# Nanobody substitutions at a helical face of RecF

An arginine projecting from a helix dominated this site on RecF, a DNA replication and repair protein from *Pseudoalteromonas atlantica*. The starting nanobody surrounded it with acidic and aliphatic side chains.

Target sequence: MKLDSVQIRNLRNLQHVTFKPSHGVNFILGINGSGKSSILEAIHYLGFGRSFRTSKHKNVIQNEQESFTVFCECLEDSTTQRLGLSRSINDTVSVSINGIKGNKVSDLVSLLPVQIFTPQSSDILLGAPKLRRKYIDWCLFHVEHSFLTCSNAYSRLLKHNNALCRKQQVGYANPQRVYWTDLLAQYGSELTEFRNAMMTRLIPLITSNLAQFLPEFCVEISYYRGWEKGLELNEALTKSADRDYKNGYISVGPHKADVRFKISGKPAQEVLSRGQLRMLVAALQLATTQCLMSYTQKTCIFLLDDVGAELDAAKREVFIDRLLESNTQLFVTAIEEHQLEFIDKYQNKKMFHVEHGQVREES

Starting nanobody: EVQLVESGGGLVQPGRSLTLSCAASGFTFSEYDYSWYRQAPGKQRELVALIYGGSTLYADSVKGRFTISRDNAKNSIYLQMNSLRPEDTALYYCAAETIDWFSGTESTDYWGQGTQVTVSS

All structures, and the direction of every change in binding, came from computation and were not checked experimentally. Numbering is sequential along each chain and follows no antibody scheme. Target residues are marked RecF, and all others belong to the nanobody. Each mutant was made from, and compared with, the best design so far, termed the incumbent.

## The CDRs around RecF R156

Mutant 1 combined G26→E, S30→K, G53→Q, E97→Q and W101→V. The first three positions only grazed the target, whereas E97 formed salt bridges with RecF R156 and K159, and W101 lay against RecF F141 and L148. Predicted affinity was essentially unchanged, and the incumbent stayed. Q97 hydrogen-bonded to RecF R156 and V101 met RecF S106, V109 and F141, perhaps compensating for the lost charge and bulk.

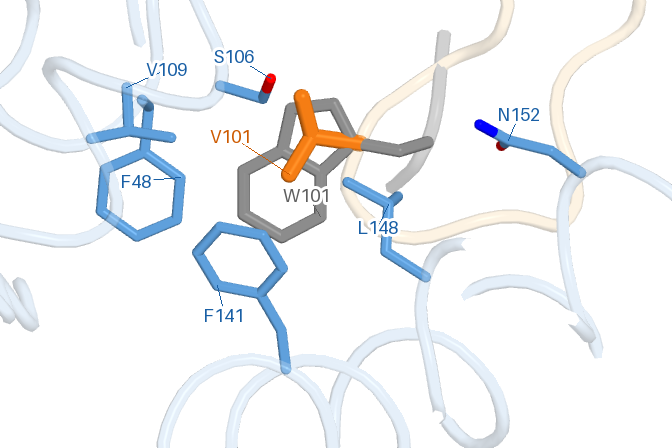
W101→V is shown near RecF V109 and F141, with the old side chain gray, the new one orange and target residues blue. These views use one predicted model apiece and draw its polar contacts as dashes; the text follows the consensus of the predictions, so the two can differ.

Mutant 2 carried E31→Y, L50→E, I99→Q and S103→A. E31 had touched RecF K104 and V105, L50 and I99 had flanked RecF R156, and S103 had brushed RecF R50. It ranked far worse and was discarded. No reliable pose emerged, so a penalty for losing nonpolar packing around the arginine remained conjecture.

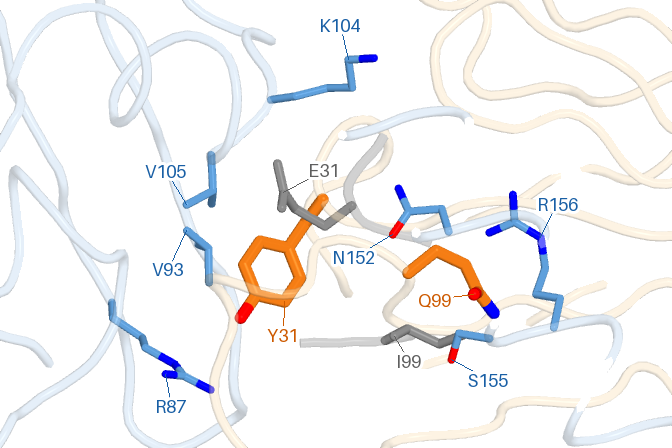
E31→Y and I99→Q are shown with RecF K104, V105, S155 and R156.

Mutant 3 changed the same neighbours of RecF R156 through L50→M and I99→V. Predicted affinity fell. The complex could not be modelled confidently, but as both substitutions preserved hydrophobicity, shape may have mattered at one or both positions.

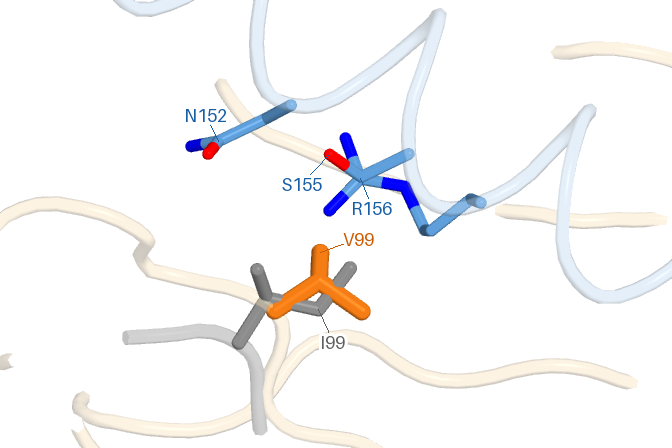
I99→V is shown beside RecF N152, S155 and R156.

## CDR3 and the aromatic patch

Mutant 4 comprised S30→N, W101→F, F102→W, T105→E and E106→T. W101 had contacted RecF F141 and L148, and F102 had contacted RecF F48 and W138, while the others touched little or nothing. It ranked far better and became the incumbent. W102 spread across RecF F48, V109, W138 and F141 and hydrogen-bonded to the RecF F48 backbone, with F101 packed alongside. E105 paired with RecF K130, T106 met RecF S155, and N30 bonded to the RecF G102 backbone. Broader packing and new polar contacts could both have contributed.

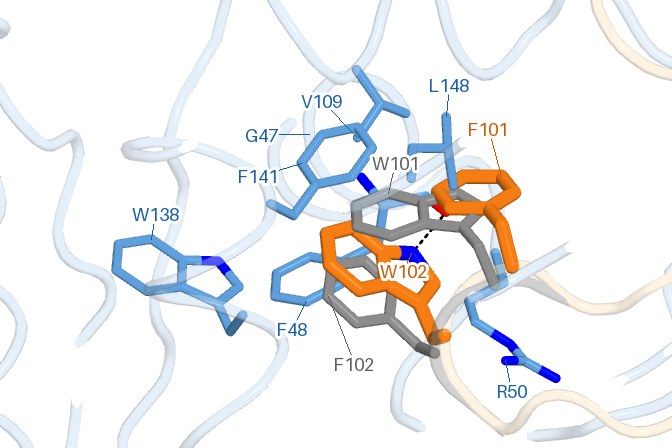
F102→W and W101→F are shown among RecF F48, V109, W138 and F141.

Mutant 5 introduced D33→W, I99→H and E105→Q. D33 had formed salt bridges with RecF K104 and R156, I99 had rested on RecF N152, S155 and R156, and E105 had paired with RecF K130. The mutant was far inferior by the score and was dropped. It gave no dependable pose, although lost charge pairing or crowding near the arginine were plausible causes.

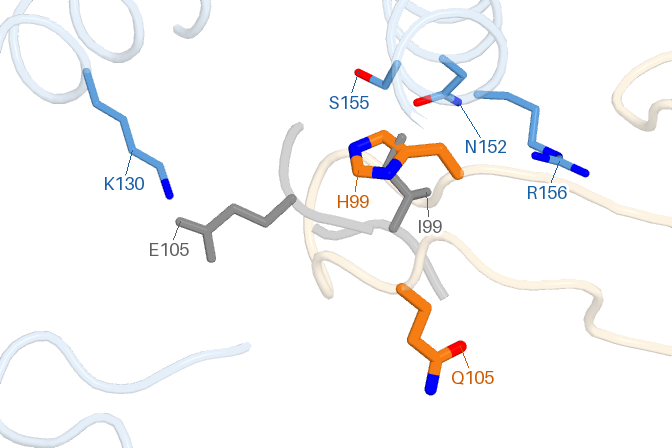
I99→H and E105→Q are shown with RecF K130, N152 and R156.

Mutant 6 joined Y58→M to W102→V. The Y58 backbone had bonded to RecF Y179, and W102 had covered the aromatic patch. Predicted affinity fell sharply. M58 kept the backbone bond, but V102 lost RecF W138 and the bond to RecF F48, and framework contacts shifted. Reduced coverage of the patch was a possible cause, though neither substitution was tested alone.

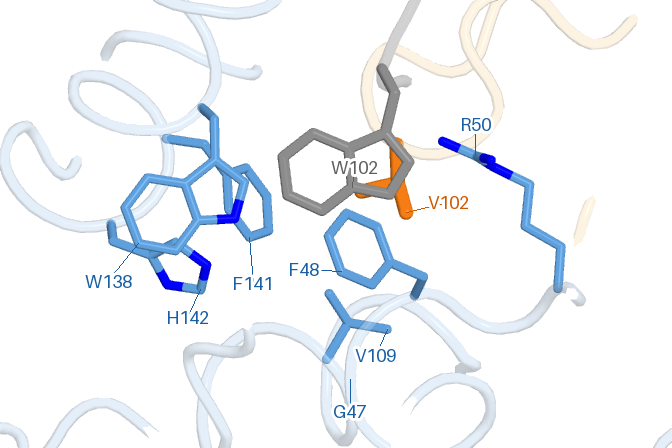
W102→V is shown against RecF F48, R50, W138 and F141.

Mutant 7 made F101→W, W102→F and S103→T. Both rings had touched RecF V109 and F141, while S103 had skimmed RecF K130 and K134. It was predicted to bind more tightly and replaced the incumbent. W101 took over the bond to the RecF F48 backbone, F102 and T103 leaned on RecF K134, and the E105 salt bridge disappeared. Since the starting aromatic pair was now restored, the cumulative gain presumably arose among positions 30, 103, 105 and 106, perhaps by reseating the loop.

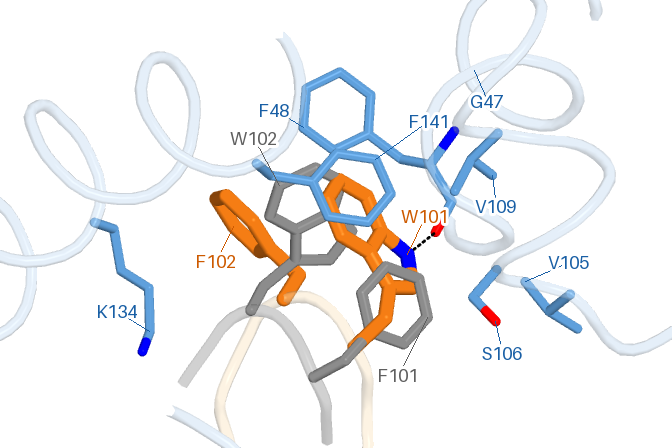
F101→W and W102→F are shown with RecF F48, V109, K134 and F141.

Mutant 8 contained N30→E, F102→D, G104→Q and T108→D. N30 and G104 had made only glancing contacts, F102 had touched RecF F48, K134 and W138, and T108 had bonded to RecF K159. It ranked about level and was not adopted. D102 formed salt bridges with RecF R50 and K134, and Q104 bonded to RecF S151, N152 and S155. These gains may have offset the loss of the ring, the T108 bond and the D33 salt bridges.

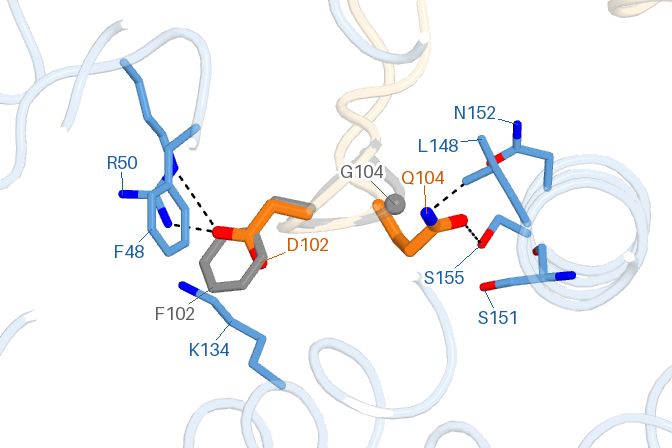
F102→D and G104→Q are shown with RecF R50, K134, S151 and S155.

## CDR2 and the CDR3 flank along the helices

Mutant 9 combined S35→G, L50→F, G54→D, L57→M and T106→V. S35 and G54 had lacked stable contacts. L50 had touched RecF R156, L57 had touched RecF L157 and Y187, and T106 had touched RecF S155. Predicted affinity rose slightly, and all five substitutions were carried forward. F50 stayed on the arginine, M57 met RecF A153 and L157, and V106 spanned RecF S155, R156 and K159. Nonpolar packing along the stems of these basic side chains may have helped.

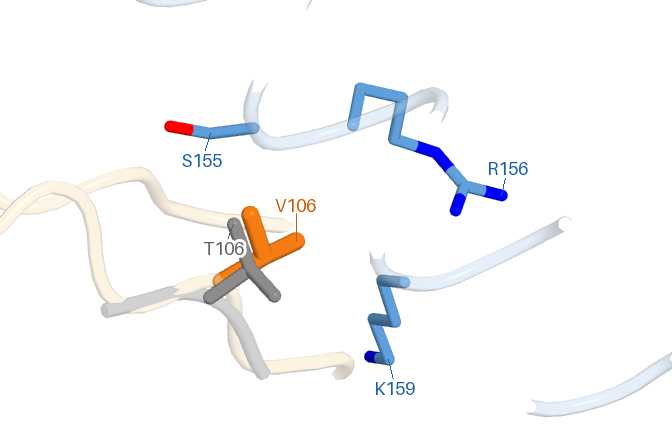
T106→V is shown beside RecF S155, R156 and K159.

Mutant 10 carried G35→D, M57→L and E105→Q. Only M57 had held steady contacts, with RecF A153 and L157. The ranking hardly moved, and the incumbent remained. L57 traded RecF A153 for RecF Y187, and D35 formed a salt bridge with RecF R156, which perhaps gained little from another acidic partner.

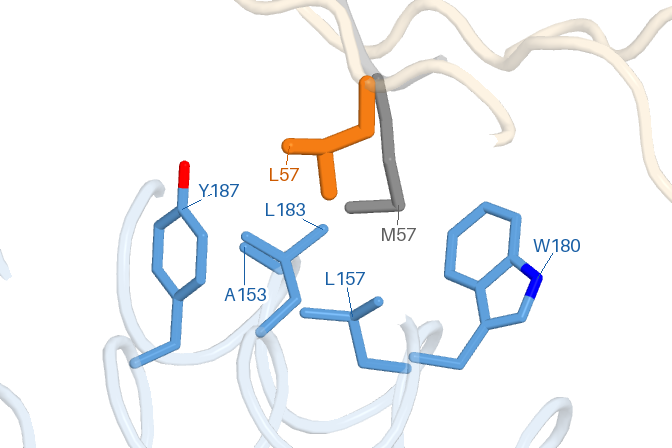
M57→L is shown with RecF A153, L157 and Y187.

Mutant 11 made E31→D, G35→S and M57→L. E31 had grazed RecF V93 and the loop around RecF N103, G35 had no stable partner, and M57 had lain on RecF A153 and L157. It was comparable by the score and was not kept. D31 and S35 made only marginal contact and L57 again reached RecF Y187, suggesting an even exchange.

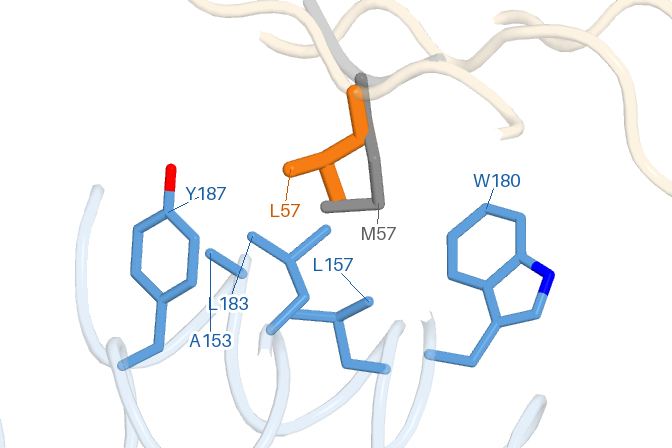
M57→L is shown among RecF L157, W180, L183 and Y187.

Mutant 12 carried only T108→M, replacing a residue hydrogen-bonded to RecF K159. Predicted affinity held roughly steady, leaving the incumbent in place. M108 merely brushed the lysine, so that bond appeared dispensable in this background.

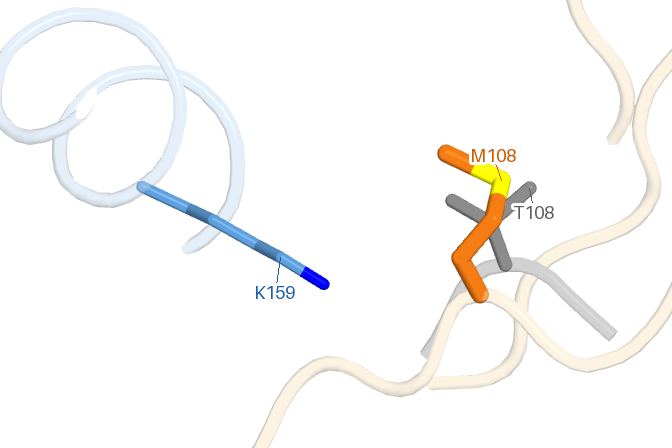
T108→M is shown next to RecF K159.

Mutant 13 isolated M57→L at the contact with RecF A153 and L157. It ranked about the same and was not retained. L57 kept RecF L157, suggesting that either hydrophobic side chain suited this surface.

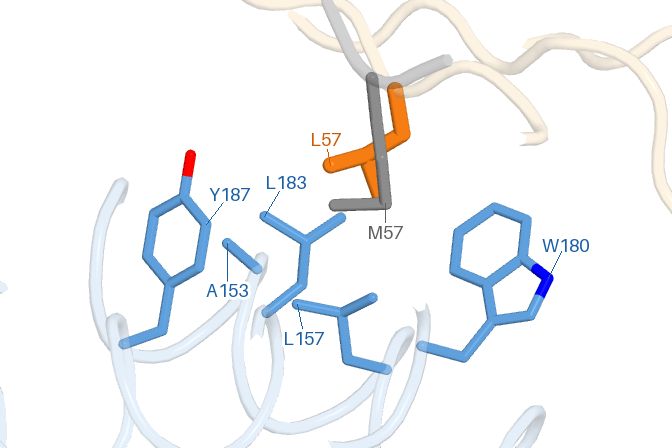
M57→L is shown near RecF A153, L157 and W180.

Mutant 14 paired M57→L with T108→M, altering both the contact with RecF A153 and L157 and the bond to RecF K159. It was predicted to bind more weakly. L57 touched only RecF L157, M108 scarcely reached the lysine, and V106 lost RecF R156. Small losses, each tolerated alone, may have added up along the helix.

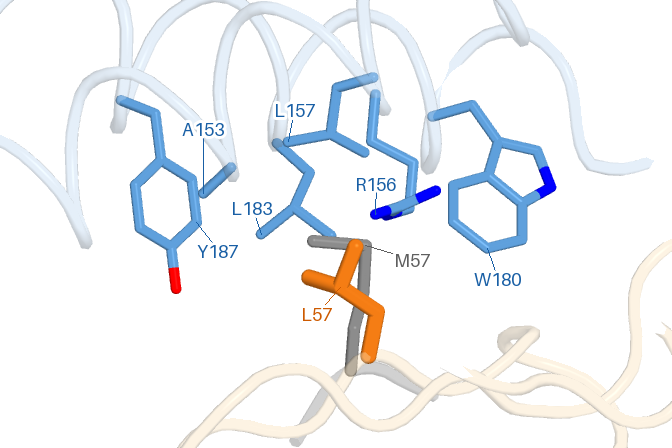
M57→L is shown with RecF A153, R156 and L157.

## The whole interface

Mutant 9 was the best design overall, ranking far better than the start with a confidently predicted interface.

Final nanobody: EVQLVESGGGLVQPGRSLTLSCAASGFTFNEYDYGWYRQAPGKQRELVAFIYGDSTMYADSVKGRFTISRDNAKNSIYLQMNSLRPEDTALYYCAAETIDWFTGEVSTDYWGQGTQVTVSS

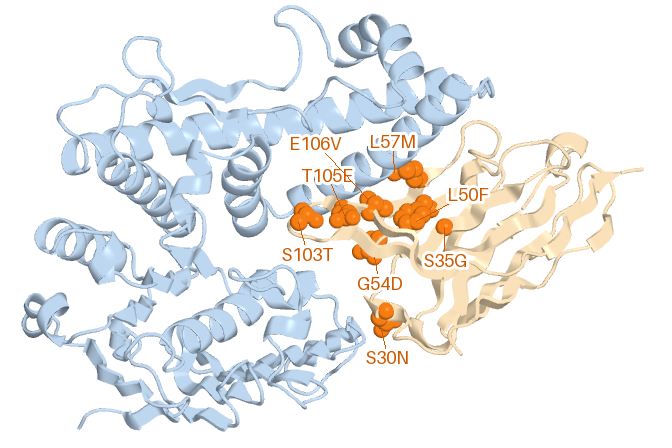
The final complex is shown with RecF pale blue, the nanobody pale orange and side chains that differ from the start as orange spheres.

The predictions favored enclosing RecF R156 with an acidic partner, E97, and nonpolar side chains at 50, 99 and 106, although glutamine at 97 was tolerated. They favored aromatic rings at 101 and 102 on the patch around RecF F48 and F141, while accepting valine at 101 or aspartate at 102 alongside other changes. Methionine or leucine at 57 covered RecF L157, T108 bonded to RecF K159, and the unchanged framework engaged RecF Q176, Y179 and W180.

The predictions disfavored every mutant that replaced I99, although that position was never changed alone. They also argued against combining W102→V with Y58→M, or M57→L with T108→M.